Designing an antibody Fv against a Methylophilus protein

A histidine lies among greasy side chains on the largely helical face of this target, a carboxymuconolactone decarboxylase family protein from Methylophilus. All structures and outcomes here are model predictions, not experimental results.

Target: MTPRLAFWELSPELMASYTALNHQLEKSTLGKPFIELINLRVSHINGCAYCLGIHAKSLRAAGESNSRIDQLGGWQVSDQYTEKERAALAWTDAVTNIVTSGTPDDVFNALKTHFTDQEISDLTFAIITMNALNRLGISMRK

Starting Fv: VH: QVQLVQSGAEVRKPGASVKVSCKASGDSFGFLDISWVRQAPGQGLEWMGGIYHYFFFKNYAQAFQGRVTITANESTSTAYMELSSLRSEDTAIYYCARLEDDVDAFDYWGAGTLVTVSS VL: DIQMTQSPSTLSASIGDRVTITCRASEGDDDYFAWYQQKPGKAPKLLIYKASTLQSGAPSRFSGSGSGTDFTLTISSLQPDDFATYYCQQNEYLPFTFGGGTKLEIK

Co-folded model of the target and the binder:
């Protein structure tokens, strides 16, 4: 399947801005492997095949277990994730499905027992950025 | 092991353009995060910009914005840097270097391409 | 852009000496910092990444330290192969920037 448009060549200034943003997210105190788990979950929800391939491969290269990668779609009923991870995954789902979820107070407040305010902000930026890139990749058939 | 093989030396007149290639070989998957770094005679290292396998993200240093274009061909594992509107101060060795995700540093470098700009 | 102040610009030392090279970034609060060695006519070679992690294959006499804005490269006992130019580099913020270099010469 050929991409609809070569957006990385057509909009180089816009791509440069995303590059700088992604670079800063990778340096968050959340840690790169943690952000990759969030990226994979967002990509599952939105159905971005390109992003699924890249982020799953990244997690395997970092030593992530196959069972945790394979079970991420069912994280709510899986025993493979820590309470910290579950709070972040719940927030990930709420922000990704914002039109229907409304980002409930109880989901947001659960983050405060595991994350600093800066980490919650960084996490939210990571979710939003992955959603933007999923939309770009899906809409342009990347 | 990754090897980065660069194209040969170039001579240009002021106002011209030059395009340098950097071919990756070895165990690499064919997608590399490649940056371009130049070094004028007797001077230090200057990062020019990079291209990244993820979405083909690109970024350029402000000093080169509008004059540099970095591209890649995945099927040949080759990155390119084109510098336009050349001036004599652009005389330098131009290196390509791989940015390693786990390292966040340039772990493999090409041998460099000398570009000489003289009238 | 992050300004990198590397010192000294030239350092004369004898084999066996302990050598320290410093680098200051104009801003930053992490350890995303690298050191490179460059010999005449050759490309730079990575020595240290993440401020203090020794690159595979680099001699154990090289060490790095620091975080935030102040970083140090140390050679514990100088060997003949170590006479070269050394560059620091920050990779916390784009664009990546290098220090001006330290030429390490035999005394």
């Amino acid at each position: 399947m050929t991409p609809r448009l070569a957006f990385w060549e057509l909009s180089p200034e816009l791509m440069a801005s995303y590059t700088a943003l992604n670079h800063q997210l990778e340096k968050s105190t959340l840690g790169k492997p943690f952000i990759e788990l969030i990226n994979l979950r967002v990509s599952h929800i939105n159905g971005c095949a390109y992003c699924l391939g890249i982020h799953a491969k990244s997690l395997r290269a970092a030593g992530e277990s196959n069972s945790r990668i394979d079970q991420l779609g069912g994280w709510q009923v899986s025993d493979q994730y820590t309470e910290k991870e579950r709070a972040a995954l719940a927030w990930t789902d709420a922000v990704t499905n914002i039109v229907t979820s409304g980002t409930p107070d109880d989901v947001f407040n659960a983050l405060k027992t595991h994350f600093t305010d800066q980490e919650i902000s960084d996490l939210t930026f990571a979710i939003i950025t992955m959603n933007a890139l999923n939309r770009l990749g899906i809409s342009m058939r990347k | 092991q990754v090897q980065l093989v660069q194209s040969g030396a170039e001579v240009r007149k002021p106002g011209a353009s030059v395009k340098v290639s950097c071919k990756a070989s070895g165990d690499s998957f064919g997608f590399l995060d490649i940056s371009w770094v130049r070094q004028a005679p007797g001077q230090g290292l200057e990062w020019m910009g990079g291209i990244y396998h993820y979405f083909f993200f690109k970024n350029y240093a402000q000093a080169f914005q509008g004059r540099v274009t970095i591209t890649a061909n995945e099927s040949t594992s080759t990155a390119y840097m084109e510098l336009s509107s050349l001036r004599s101060e652009d005389t330098a060795i131009y290196y390509c270097a791989r940015l390693e995700d786990d390292v966040d540093a340039f772990d493999y470098w090409g041998a460099g391409t000398l570009v000489t700009v003289s009238s | 852009d992050i300004q990198m102040t590397q010192s000294p610009s030239t350092l004369s030392a004898s084999i066996g000496d302990r050598v320290t090279i410093t680098c200051r970034a104009s801003e930053g609060d992490d350890d995303y910092f690298a050191w490179y060695q460059q010999k005449p006519g050759k490309a730079p070679k990575l020595l240290i990444y993440k401020a203090s992690t020794l690159q595979s294959g680099a001699p154990s006499r090289f060490s790095g330290s620091g975080s935030g804005t102040d970083f140090t490269l140390t050679i514990s006992s100088l060997q003949p192969d170590d006479f070269a130019t050394y560059y620091c580099q920050q990779n916390e913020y784009l664009p990546f920037t290098f220090g001006g270099g330290t030429k390490l010469e035999i005394k």

That histidine is His55. In the starting design, aromatic residues of CDR-H2 cover it and the surrounding patch, while the VL loops meet His23, Gln24 and Lys27. Binder residues are marked VH or VL, and unmarked residues belong to the target. Numbering runs sequentially along each chain, not by an antibody scheme.

Imagine a binder that differs from the starting design only by VL p.Asp30Arg. How would its affinity compare? It is predicted to be higher. In CDR-L1, the aspartate only grazes Lys27, whereas arginine lies against that lysine and hydrogen-bonds to its backbone. Longer reach probably helps, despite the like charges. This becomes the best design so far.

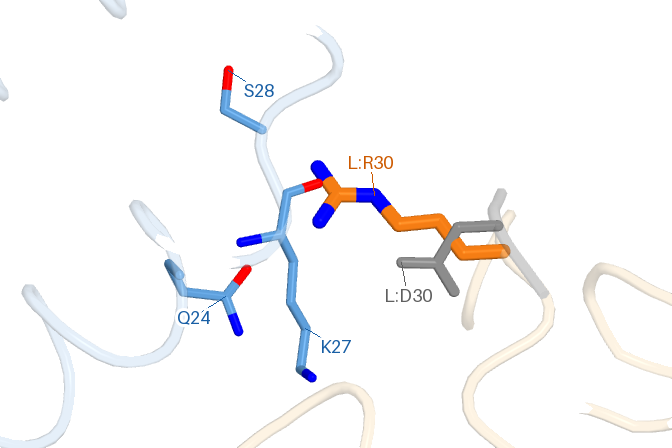
VL p.Asp30Arg near Gln24, Lys27 and Ser28, with the old side chain gray, the new one orange and target residues blue. Throughout, dashed lines are the polar contacts of just the one model drawn; a bond that most other predictions lack is treated as absent in the text.

How does VL p.Arg30Gln/VL p.Phe96Leu stack up against the best design so far? It is predicted to be roughly level. Glutamine gives up the arginine's hold on Lys27, and in CDR-L3 leucine loses the phenylalanine's contact with His23. The contacts do not explain why these losses cost so little. Neither swap is kept.

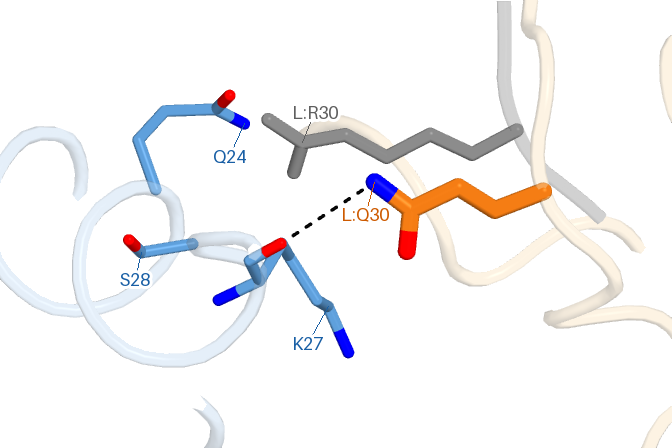
VL p.Arg30Gln near Gln24, Lys27 and Ser28.

Is VH p.Asp101Gln/VL p.Arg30Trp better, worse or the same for binding? Far worse, by prediction. Beforehand, VH Asp101 in CDR-H3 makes a backbone hydrogen bond to Lys32, and VL Arg30 engages Lys27. The variant has no reliable modelled position on the target, so there are no new contacts to read and neither swap can be singled out. Both are dropped.

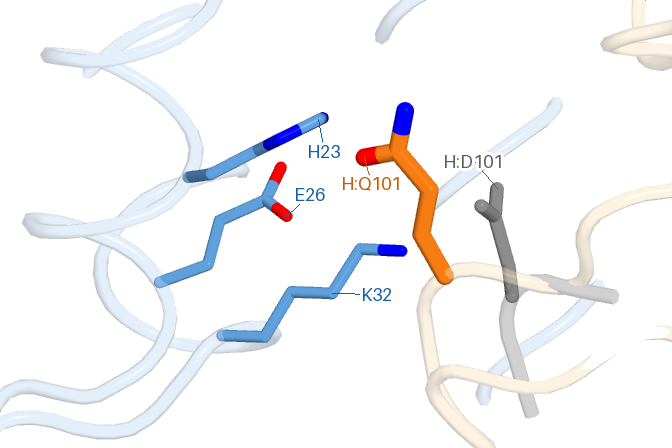
VH p.Asp101Gln near His23, Glu26 and Lys32.

Does VL p.Asn91Thr push affinity up or down? Neither, the prediction suggests. The asparagine in CDR-L3 makes backbone hydrogen bonds to His23 and Lys27. Threonine retains the one to His23, and the bond from VH Asp101 to Lys32 also disappears. Backbone bonding may leave some freedom in the choice of side chain. The asparagine stays.

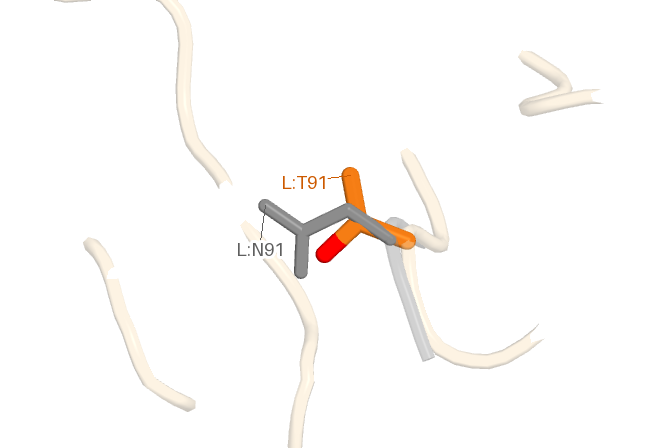
VL p.Asn91Thr, with no target residue near enough to be drawn.

Is VH p.Phe56His/VL p.Tyr93Thr a tighter or a looser binder? It is predicted to be looser. Histidine still rests on Trp8 as the phenylalanine does, but it is more polar. Threonine only brushes His23 and Gln24, where the tyrosine lies against Gln24, and VH Asp101 loses its bond to Lys32. Poorer packing at either site could be responsible, and both swaps are set aside.

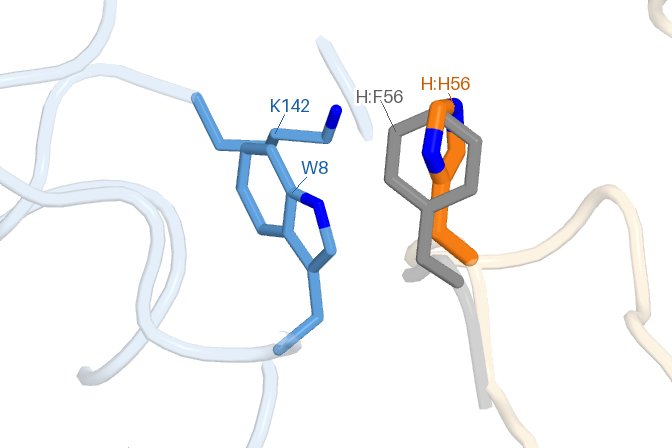
VH p.Phe56His near Trp8 and Lys142.

Would VH p.Tyr52Phe/VH p.Tyr54Trp be a stronger or a weaker candidate? Much weaker, the model suggests. VH Tyr52 normally sits against Thr19, while VH Tyr54 nestles among Ile54, His55 and Leu133 and hydrogen-bonds to His55. The swaps remove both hydroxyls and enlarge one ring, which may disturb the fit of CDR-H2, but no trustworthy complex emerges to show how. Neither carries forward.

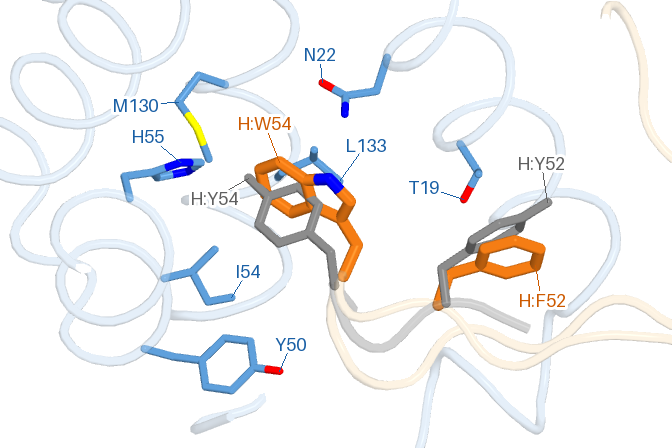
VH p.Tyr52Phe/VH p.Tyr54Trp near Thr19, Asn22, Ile54, His55 and Leu133.

Suppose the only change is VL p.Arg30Asp/VL p.Asn91Ser. How would affinity compare? The predicted affinity is roughly unchanged. The restored aspartate again hardly reaches Lys27, while serine preserves the backbone bonds to His23 and Lys27. A new salt bridge from VH Asp102 to Lys32 may offset the loss of the arginine. The best design so far stands.

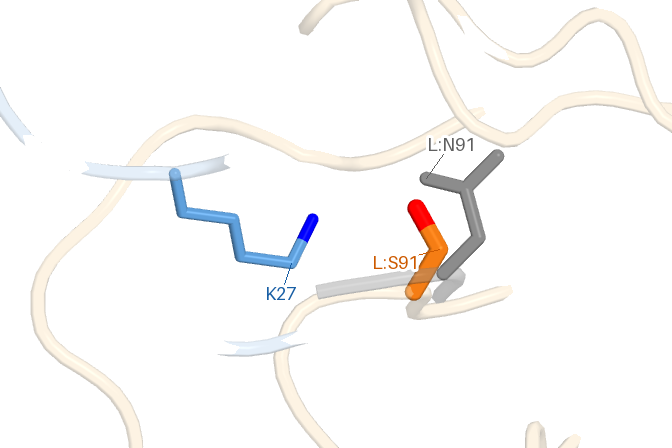
VL p.Asn91Ser near Lys27.

Where does VL p.Tyr93Arg/VL p.Phe96Met stand on binding? About level, in the prediction. Arginine trades the tyrosine's packing on Gln24 for a glancing touch of His23 and Gln24, and methionine leaves His23 without finding a lasting partner. VH Asp101 also loses its bond to Lys32, VL Arg30 its packing on Lys27, and VL Leu94 its contact with Thr19. These losses do not account for the even result, though both replaced rings seem dispensable. The swaps are not adopted.

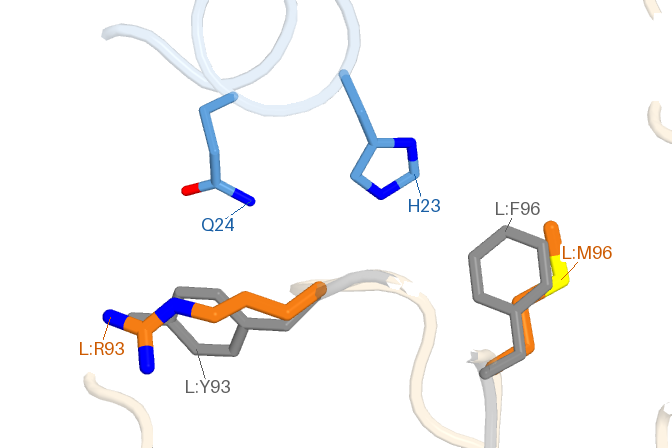
VL p.Tyr93Arg/VL p.Phe96Met near His23 and Gln24.

Does VH p.Asp101Phe/VL p.Tyr32Phe bind better, worse or the same? It is predicted to bind better. VH Phe101 keeps the backbone bond to Lys32 and adds packing against it, plausibly because a lysine's hydrocarbon stem suits a ring. In CDR-L1, VL Phe32 covers Lys27 as the tyrosine does. VH Phe31 gains contact with Ser58, VH His53 with Ile54 and VH Tyr54 with Asn22, although VL Arg30 stops packing on Lys27. The swaps share the credit, and the pair becomes the best design so far.

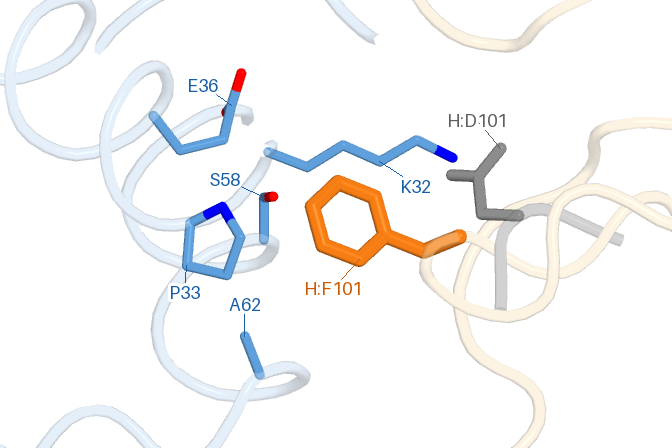
VH p.Asp101Phe near Lys32, Glu36, Ser58 and Ala62.

Which way does VL p.Asn91Gln/VL p.Leu94Gln move affinity? Down, by prediction. VL Gln91 maintains the backbone bonds to His23 and Lys27. In the same loop, however, the leucine lies across Thr19 and His23, and its polar replacement only skims Thr19. The salt bridge from VH Asp104 to Lys27 goes too. Lost packing is a plausible cause, though the swaps are not separated. Both are discarded.

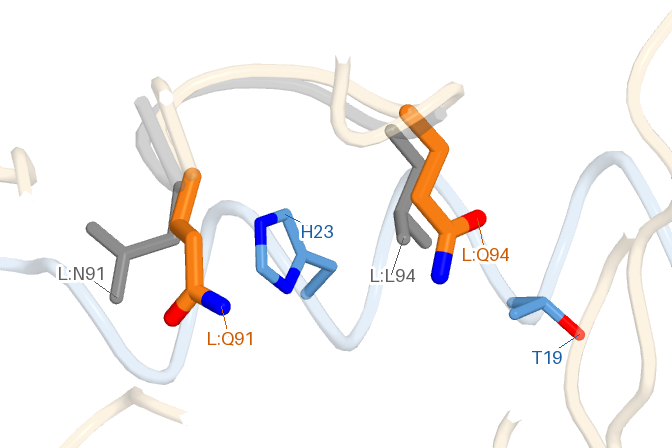
VL p.Asn91Gln/VL p.Leu94Gln near Thr19 and His23.

Relative to the best design so far, is VL p.Leu94Tyr tighter or looser? Looser, the model predicts. Tyrosine keeps the leucine's contacts with Thr19 and His23 and adds Ala20. Yet VL Glu92 loses its backbone bond to His23, and VH Tyr54 its contact with Asn22. The larger ring may nudge its neighbours out of place. Leucine remains.

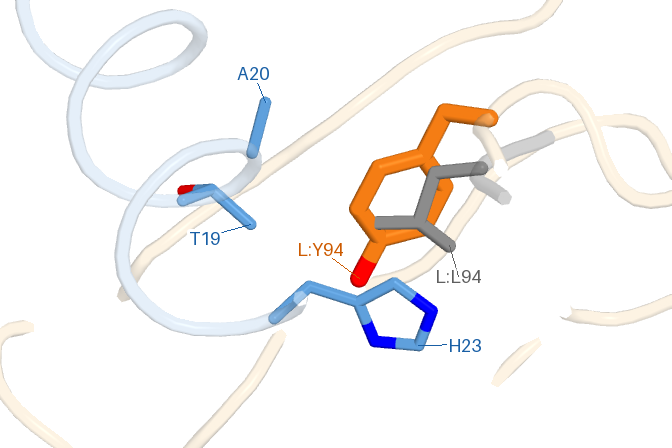
VL p.Leu94Tyr near Thr19, Ala20 and His23.

Does VH p.Tyr54Phe make a stronger or a weaker candidate? A weaker one, by prediction. The ring still meets Ile54, His55 and Leu133 and now reaches Tyr50, Cys51 and Met130, but it loses Asn22 and the hydrogen bond to His55. Only a hydroxyl is removed, so that polar link appears to be worth more than the added packing. Tyrosine is retained.

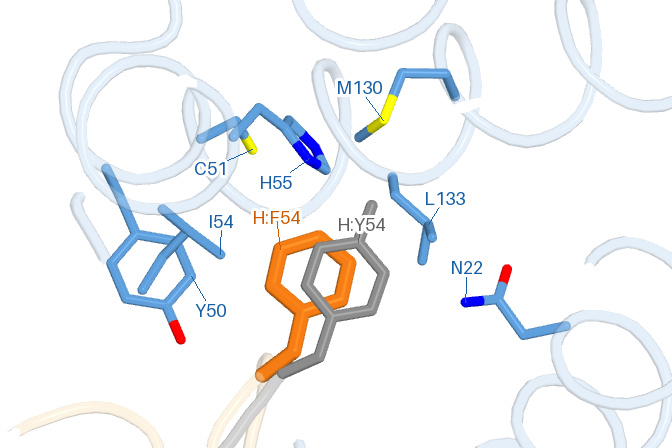
VH p.Tyr54Phe near Asn22, Tyr50, Ile54, His55, Met130 and Leu133.

Picture a version carrying VH p.Tyr54Trp/VL p.Leu94Tyr. How would its affinity compare? It is predicted to be far lower. Tryptophan adds contact with Tyr50 and Met130 but forfeits Asn22 and the His55 hydrogen bond. VL Tyr94 again adds Ala20 while VL Glu92 loses its bond to His23, and VH Phe55 picks up Lys142. The drop exceeds that of the VL swap alone, suggesting that tryptophan brings its own penalty. Neither is kept.

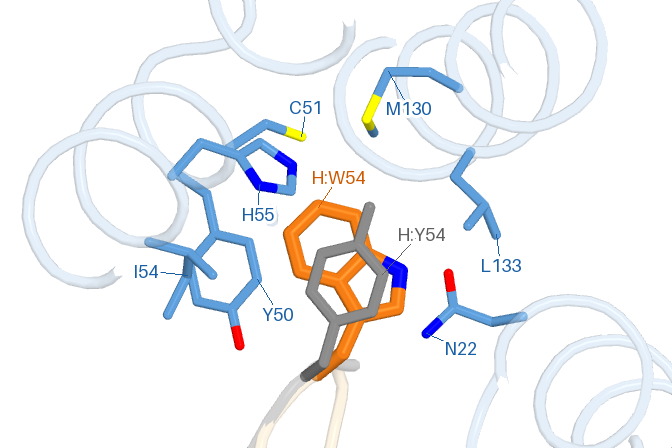
VH p.Tyr54Trp near Asn22, Tyr50, Ile54, His55, Met130 and Leu133.

How does VH p.Phe55Ile measure up on binding? It is predicted to fall behind. The phenylalanine in CDR-H2 fits among Phe7, Tyr50, Cys51, Leu133 and Gly137. Isoleucine keeps the backbone bond to Tyr50 but packs against Lys142 instead. VH His53 exchanges its hold on Tyr50 and Ile54 for a hydrogen bond to Glu26, and VH Phe31 leaves Lys57, while VH Tyr54 gains Tyr50 and VH Phe56 gains Phe7. A short, branched side chain apparently cannot fill the ring's place. The phenylalanine stays.

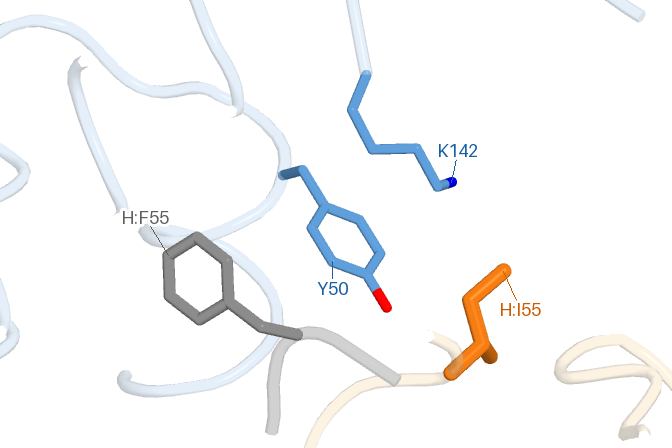
VH p.Phe55Ile near Tyr50 and Lys142, with the old binder laid onto the new pose.

Is VH p.Asp102Val/VL p.Phe96Gln better, worse or the same for binding? Better, the model predicts. In CDR-H3, the aspartate scarcely meets Lys32 and Ala62, whereas valine settles against Ala62, a natural match of small nonpolar groups. VL Gln96 gives up His23, as leucine and methionine do there. The valine is the likelier contributor, but it is not tested alone. Both swaps are kept.

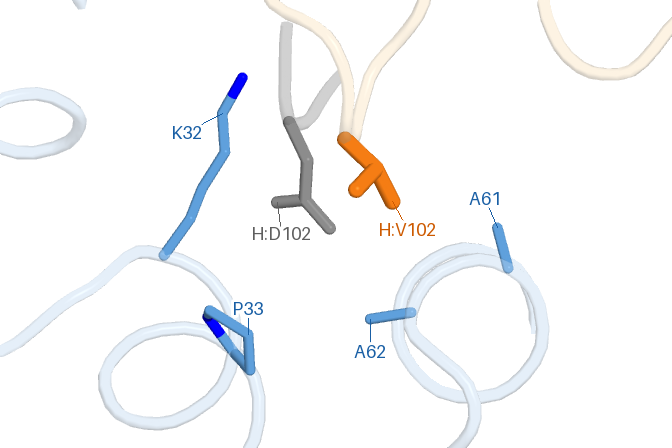
VH p.Asp102Val near Lys32, Pro33, Ala61 and Ala62.

This last variant is the best overall, with a confidently modelled interface and predicted binding far better than the start. It carries VH p.Asp101Phe/VH p.Asp102Val/VL p.Asp30Arg/VL p.Tyr32Phe/VL p.Phe96Gln.

Final Fv: VH: QVQLVQSGAEVRKPGASVKVSCKASGDSFGFLDISWVRQAPGQGLEWMGGIYHYFFFKNYAQAFQGRVTITANESTSTAYMELSSLRSEDTAIYYCARLEFVVDAFDYWGAGTLVTVSS VL: DIQMTQSPSTLSASIGDRVTITCRASEGDRDFFAWYQQKPGKAPKLLIYKASTLQSGAPSRFSGSGSGTDFTLTISSLQPDDFATYYCQQNEYLPQTFGGGTKLEIK

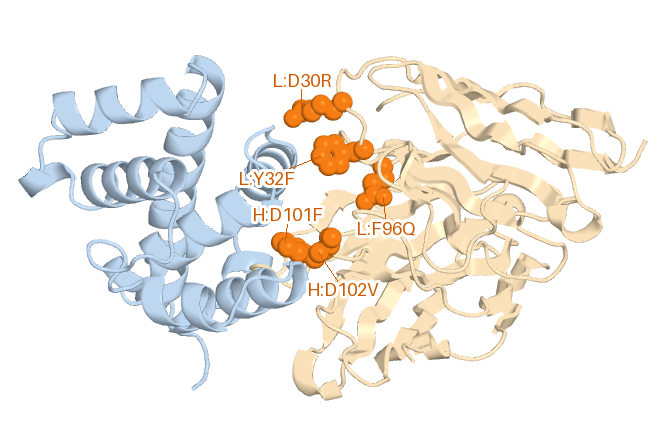
The final complex, with the target pale blue, the binder pale orange and side chains that differ from the start as orange spheres.

The predictions favor an aromatic CDR-H2 as the core of the interface: tyrosine at VH 54 to hydrogen-bond with His55, and phenylalanine at VH 55 to fill the patch around Phe7, Tyr50 and Leu133. Every successive best also retains VH Phe56 on Trp8 and the untested VH Phe57 along Met15 to Asn22. In CDR-H3, the favored design has a ring at VH 101 against Lys32, a small nonpolar residue at VH 102 against Ala62, and VH Asp104 forming salt bridges to Lys27 and Lys32.

On VL, the predictions favor leucine at 94 against His23 and a ring at 32 over Lys27. Arginine at 30 helps but can be replaced in some combinations, 91 accepts small polar residues, and 93 and 96 appear tolerant. They argue against losing the hydroxyl or enlarging the ring at VH 54, trading the ring at VH 55 for isoleucine, and putting a bulky or polar residue at VL 94. Touching more of this target does not necessarily improve predicted binding when it costs a well-placed hydrogen bond.